Side-chain swaps in a nanobody against a DUF5606 protein

The starting design is a 118-residue nanobody that sets all three CDRs against a patch of helix, strand and loop on a DUF5606 domain-containing protein from Bacteroidota. Structures and outcomes alike are computed, not measured: each effect comes from comparing predicted interfaces.

Target: MTLAEIATIAGKGGLFKVVAPTKSGVILESLDESKTKLVATSNHRLSLLNEISIYTTTKEGTVALNDVLKKMHADFGNDLGVDGSADASELKSFMKAILPEYDEDRVYVSDIKKLVKWYELILKNAPEILTAAAAE

Starting nanobody: ELQLVESGGGLVQAGGSLTVSCAASGFTLNDYRSHWSRQAPGKERELVATIDDDGDIEYADTVKGRFTISRDNAKNTLYLQMNSLKPEDTAMYYCARGGSLGIDDEYWGQGTQVTVSG

In silico complex, binder last:
Amino acid sequence: MTLAEIATIAGKGGLFKVVAPTKSGVILESLDESKTKLVATSNHRLSLLNEISIYTTTKEGTVALNDVLKKMHADFGNDLGVDGSADASELKSFMKAILPEYDEDRVYVSDIKKLVKWYELILKNAPEILTAAAAE
Amino acid sequence: ELQLVESGGGLVQAGGSLTVSCAASGFTLNDYRSHWSRQAPGKERELVATIDDDGDIEYADTVKGRFTISRDNAKNTLYLQMNSLKPEDTAMYYCARGGSLGIDDEYWGQGTQVTVSG
Repeated sequence: MTLAEIATIAGKGGLFKVVAPTKSGVILESLDESKTKLVATSNHRLSLLNEISIYTTTKEGTVALNDVLKKMHADFGNDLGVDGSADASELKSFMKAILPEYDEDRVYVSDIKKLVKWYELILKNAPEILTAAAAE
Repeated sequence: ELQLVESGGGLVQAGGSLTVSCAASGFTLNDYRSHWSRQAPGKERELVATIDDDGDIEYADTVKGRFTISRDNAKNTLYLQMNSLKPEDTAMYYCARGGSLGIDDEYWGQGTQVTVSG
């Protein structure tokens, strides 16, 4: 399983595994212990995580979410040192540690919280995504 | 077409309360991160409050405990209830739509002026 098979849906929390197409949409399964199935249709705004990038102040302007998640795993493994109880200052310090060039004017604390939540879900439910070697 | 229209600004005495509103059209407000930002004359724009598409809320330290962000999905409207207002809260208040992790295009309203006297 790769990050190309993981999606988020606007207005819904958590992450979803892309299972199969249907005539009217795509079958998803929640990336959690419940493994709840749902059908995403044209009425849903679905985004694949492999297409998400994080704003930076570098010439490139962004870095792929996949690269950030793998760096988080390489640097911190099972313990990021922050979670849902972390305050804004702690989350910003964490973000500086993993991506010092992140664009502080465009990446909000709520984005950093989402990054941490997504990492924890992937680590628990699909950890192979975090250990796959990057393309050489 | 996408629009964000703020309203409800005005003059208020220090210690008072005011609610500003932001009516969204052309998109579903609940599908996006929304925020209020403010800019006082001669200062940089600062983030005041955010509400994510999953309902997670964050406030700037300068407004915590005094301001409340909310949205009414039926009316497609974002609100900022401001209590215990101080002269330093004087600014143009902007409603904005942004994406998670900065991947969606940002859209900004034209702003509504809040002036706190006293």

Numbering runs sequentially along each chain, and residues belong to the nanobody unless marked as the target's. CDR1 lies against target A10 and R45, with R33 reaching target Y108 and D111. The acidic CDR2 faces target K113 and K114. In CDR3, L101 nestles among target I52, D111 and W118, while D104 pairs with target R45. Each mutant is built on the best design so far, the parent sequence.

1. In terms of predicted binding, D53Q is a large step backward from the parent sequence. The CDR2 aspartate hydrogen-bonds to the backbone of target G11 and pairs with target K114. With glutamine, the nanobody cannot be placed reliably, so I can only infer that the charge, the short reach or both matter.

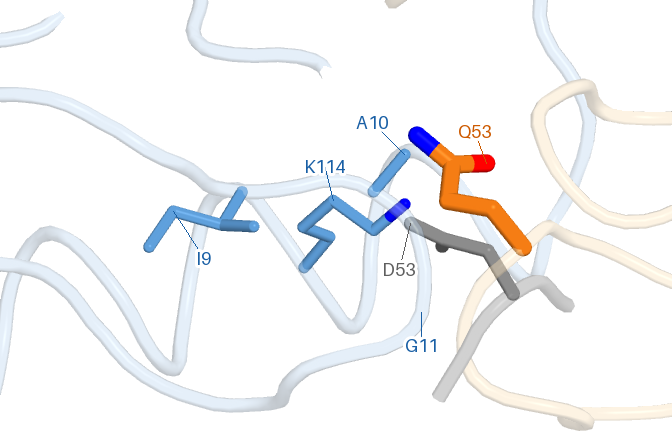
D53Q beside target A10, G11 and K114, with the old side chain gray, the new one orange and target residues blue. These views use one predicted model apiece and draw its polar contacts as dashes; the text counts only contacts that most of the models share.

2. Relative to the parent sequence, I103Y is predicted to bind about the same. The tyrosine keeps this CDR3 position's contact with target I52 and also reaches target S47, but the extra surface seems to buy nothing. Isoleucine stays.

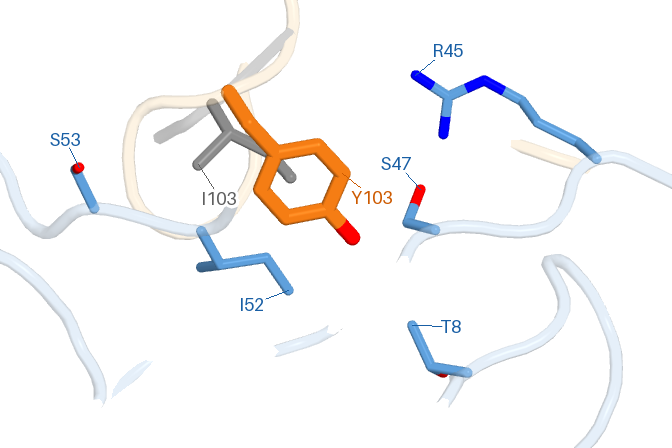
I103Y with target S47, I52 and S53.

3. The computed effect of D54E on binding is favorable, and it joins the parent sequence. The CDR2 aspartate only grazes the target, whereas glutamate, one methylene longer, lies against target K12 and G13 and forms a salt bridge with target K114. D52 gives up its own bridge to that lysine and CDR3 gains backbone hydrogen bonds, so the benefit may extend beyond the longer reach.

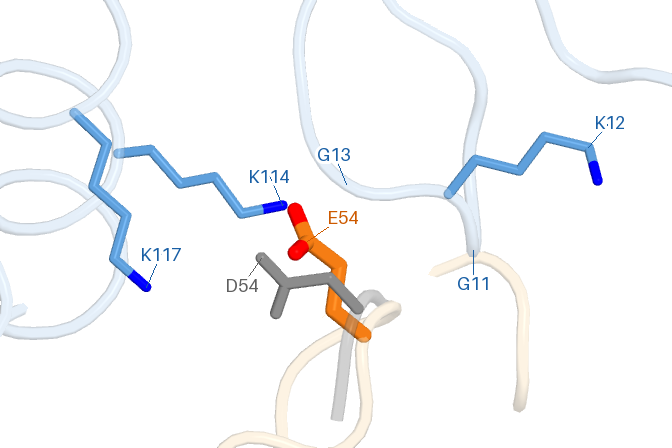
D54E with target K12, G13 and K114.

4. With D104N in CDR3, binding is expected to go down. The amide keeps a backbone-mediated hydrogen bond with target Y55 but cannot sustain the salt bridge to target R45. L101 also loses its backbone bond to target S53, and I103 leaves target I52, suggesting a generally looser loop.

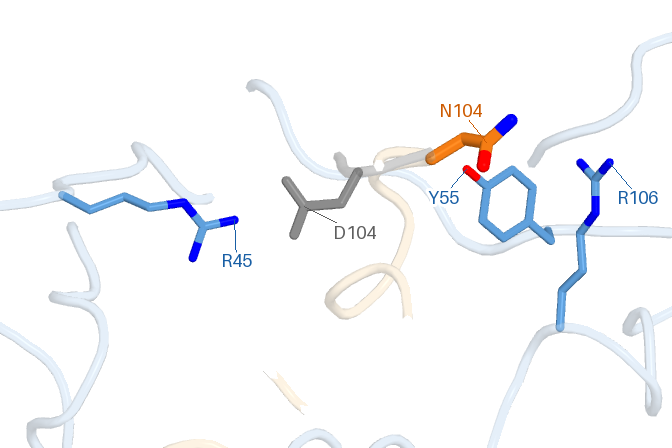
D104N with target R45, Y55 and R106.

5. The G102E mutant's modelled engagement with the target remains about steady. A salt bridge to target R45 replaces the CDR3 glycine's main-chain hydrogen bond with target S53. Other contacts come and go in what looks like an even trade, and glycine is retained.

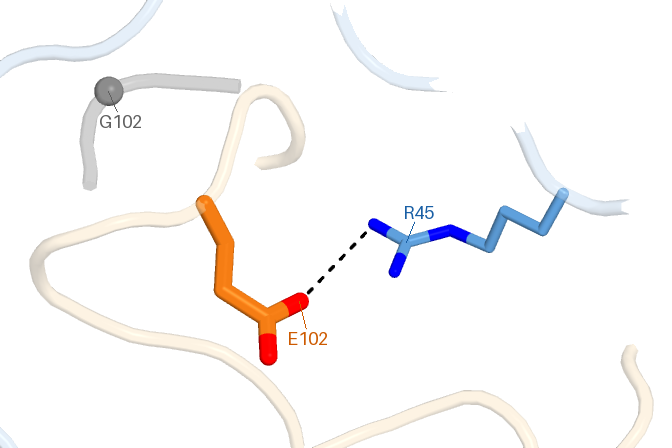
G102E near target R45, with the old binder laid onto the new pose.

6. For predicted binding, L101S is a step back from the parent sequence. Leucine fills the space among target I52, D111 and W118 and bonds through its backbone to target S53. Serine only brushes this region, presumably being too small to cover the nonpolar surface.

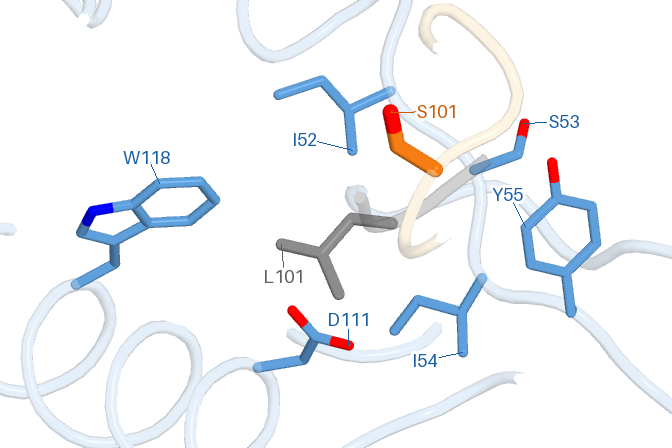
L101S with target I52, S53, D111 and W118.

7. Compared with the parent sequence, D53F is predicted to bind far worse. No dependable pose emerges once the aspartate that holds target G11 and K114 is gone. Since an amide and an aromatic ring both fail here, the site probably calls for a small, charged group.

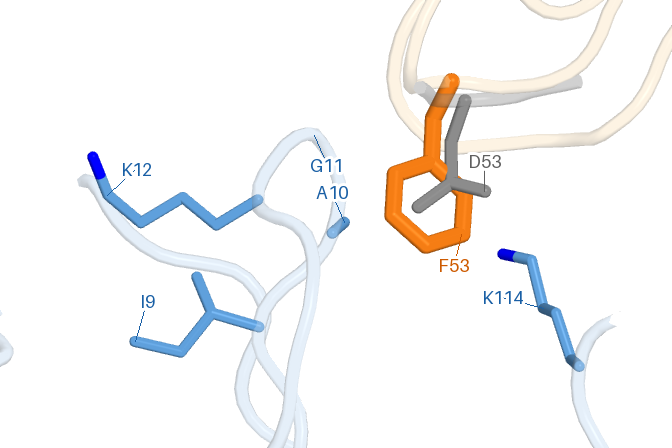
D53F laid onto the earlier design's pose, near target A10, G11 and K114.

8. E54W has an unfavorable effect on computed binding. The tryptophan spreads over target G13, K114, K117 and W118 and hydrogen-bonds to the backbone of target K12, but the salt bridge to target K114 goes. H35, L101 and D104 each lose a contact too, so the bulky ring may be nudging the rest of the interface out of place.

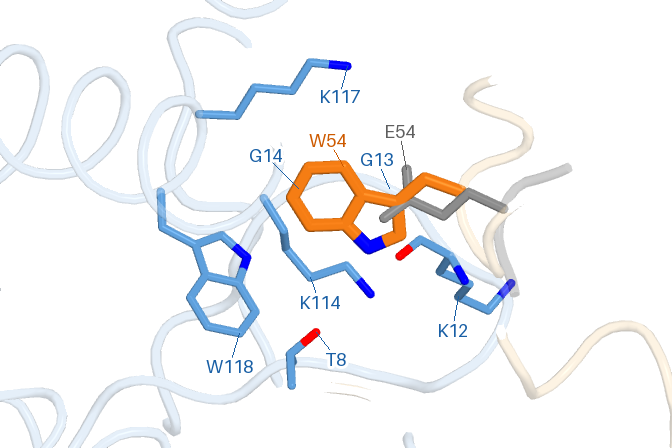
E54W with target K12, G13, K114, K117 and W118.

9. With D31Q in CDR1, binding is expected to go up, and the swap is carried forward. In the parent sequence, the aspartate rests only on target A10. Glutamine keeps that contact, lies along target R45, and adds backbone-mediated hydrogen bonds with target N43 and R45. A longer neutral amide, able to donate a hydrogen bond, seems well suited to this loop.

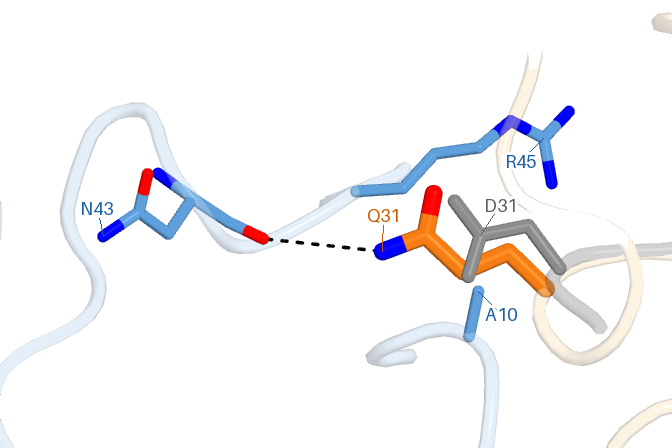
D31Q with target A10, N43 and R45.

10. The G99D mutant's predicted engagement strengthens greatly, making it the new parent sequence. The CDR3 glycine hardly reaches target R106 and Y108, while aspartate sits against target Y55 and hydrogen-bonds to it. R33 and D56 pick up target S110, and D52 regains target K114, although H35 and E58 each shed a contact. The gain probably reflects this wider reseating as well as the new side chain.

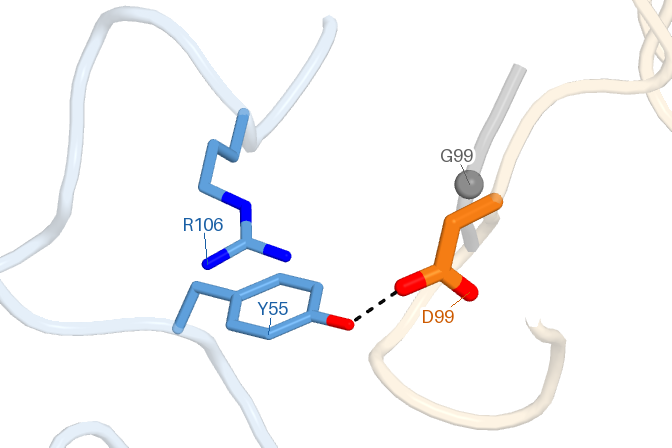
G99D with target Y55 and R106.

11. In terms of modelled binding, D105E is neither a clear gain nor a clear loss. Neither acid makes a lasting contact with the target from this CDR3 position, so the aspartate stays.

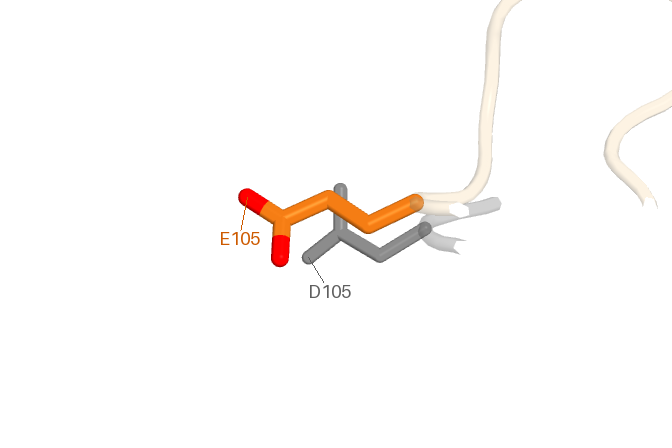
D105E, with no target residue close enough to draw.

12. Relative to the parent sequence, L101G is predicted to bind worse. Glycine merely skims target I52 and S53, giving up the leucine's packing and its backbone hydrogen bond. As with serine, the likely cause is missing hydrophobic bulk.

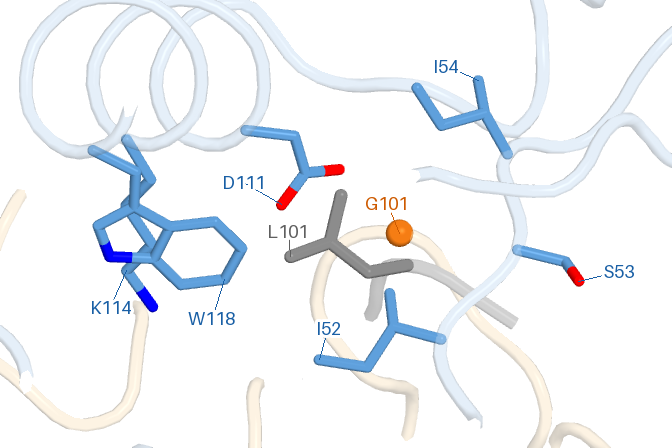
L101G with target I52, S53, D111 and W118.

13. The computed effect of S100D is unfavorable. The CDR3 serine hydrogen-bonds to target D111, and aspartate puts a like charge beside that acid. A new salt bridge to target K114 apparently fails to make up for the repulsion and for rearranged contacts nearby, including the loss of L101's backbone bond to target S53.

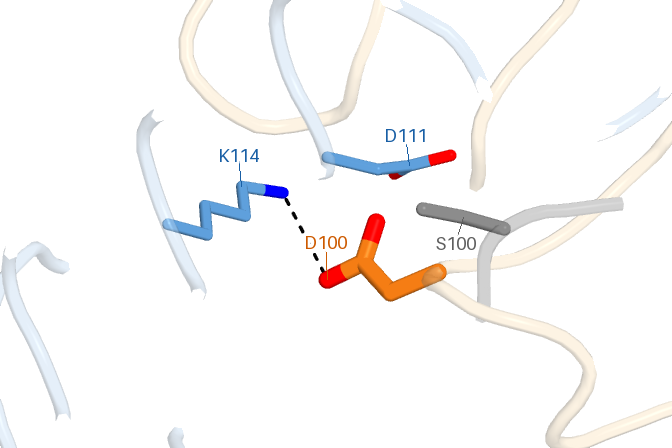
S100D with target D111 and K114.

14. When D104N is applied to the current parent sequence, predicted binding stays roughly flat, and the swap is not kept. The salt bridge to target R45 gives way to a backbone-mediated bond with target Y55. This time D99 leaves that tyrosine and takes over the arginine, which may explain why a swap that hurt earlier is now tolerated.

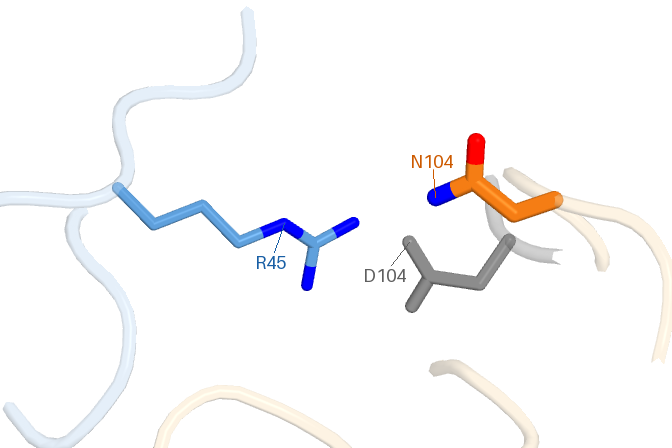
D104N with target R45.

15. The Q31D mutant's modelled engagement fades sharply. The restored aspartate still touches target A10 and R45, but the hydrogen bonds with target N43 and R45 vanish, and R33 and D56 let go of target S110. This reversion suggests that the glutamine's hydrogen bonds matter more here than a negative charge near the arginine.

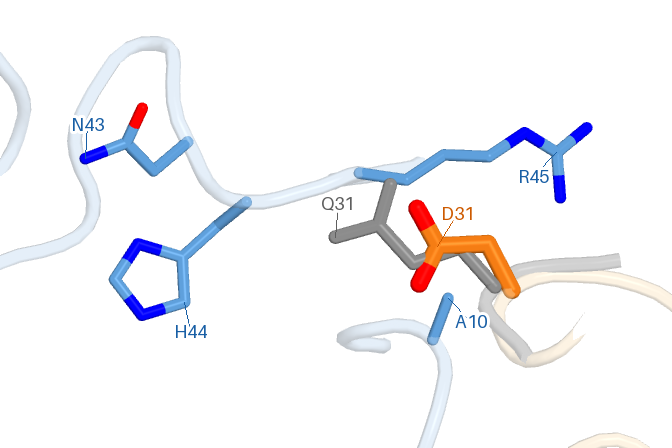
Q31D with target A10, N43, H44 and R45.

The best design carries D31Q, D54E and G99D. It is predicted to bind far better than the start, with a confidently modelled interface.

Final nanobody: ELQLVESGGGLVQAGGSLTVSCAASGFTLNQYRSHWSRQAPGKERELVATIDDEGDIEYADTVKGRFTISRDNAKNTLYLQMNSLKPEDTAMYYCARGDSLGIDDEYWGQGTQVTVSG

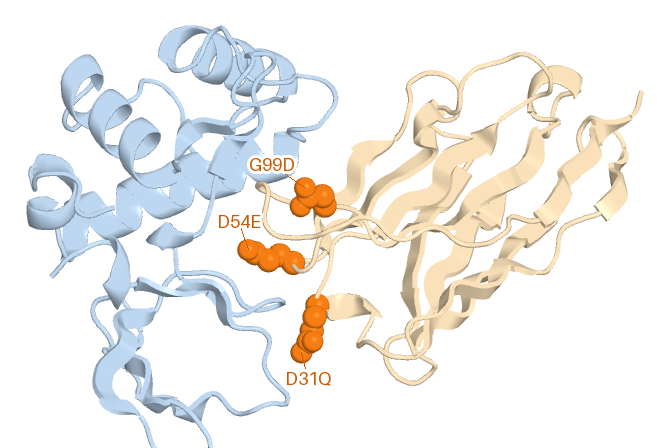
The final complex, with the target pale blue, the binder pale orange and the side chains changed from the start as orange spheres.

For this target, the predictions favor an acidic CDR2 facing target K113 and K114, above all aspartate at 53, with glutamate at 54 for reach. They favor glutamine at 31 to hydrogen-bond with the target loop around N43 and R45. In CDR3, they favor aspartate at 99 near target Y55, serine at 100 beside target D111, and leucine at 101 against target I52 and W118. An acid paired with target R45 also seems useful, whether it comes from 104 or 99.

The swaps tried at 102, 103 and 105 make little predicted difference. The changes to avoid are replacing D53, shrinking L101, putting tryptophan at 54, and placing aspartate at 31 or 100: negative charge appears to help only where it meets a suitable partner without crowding another acid.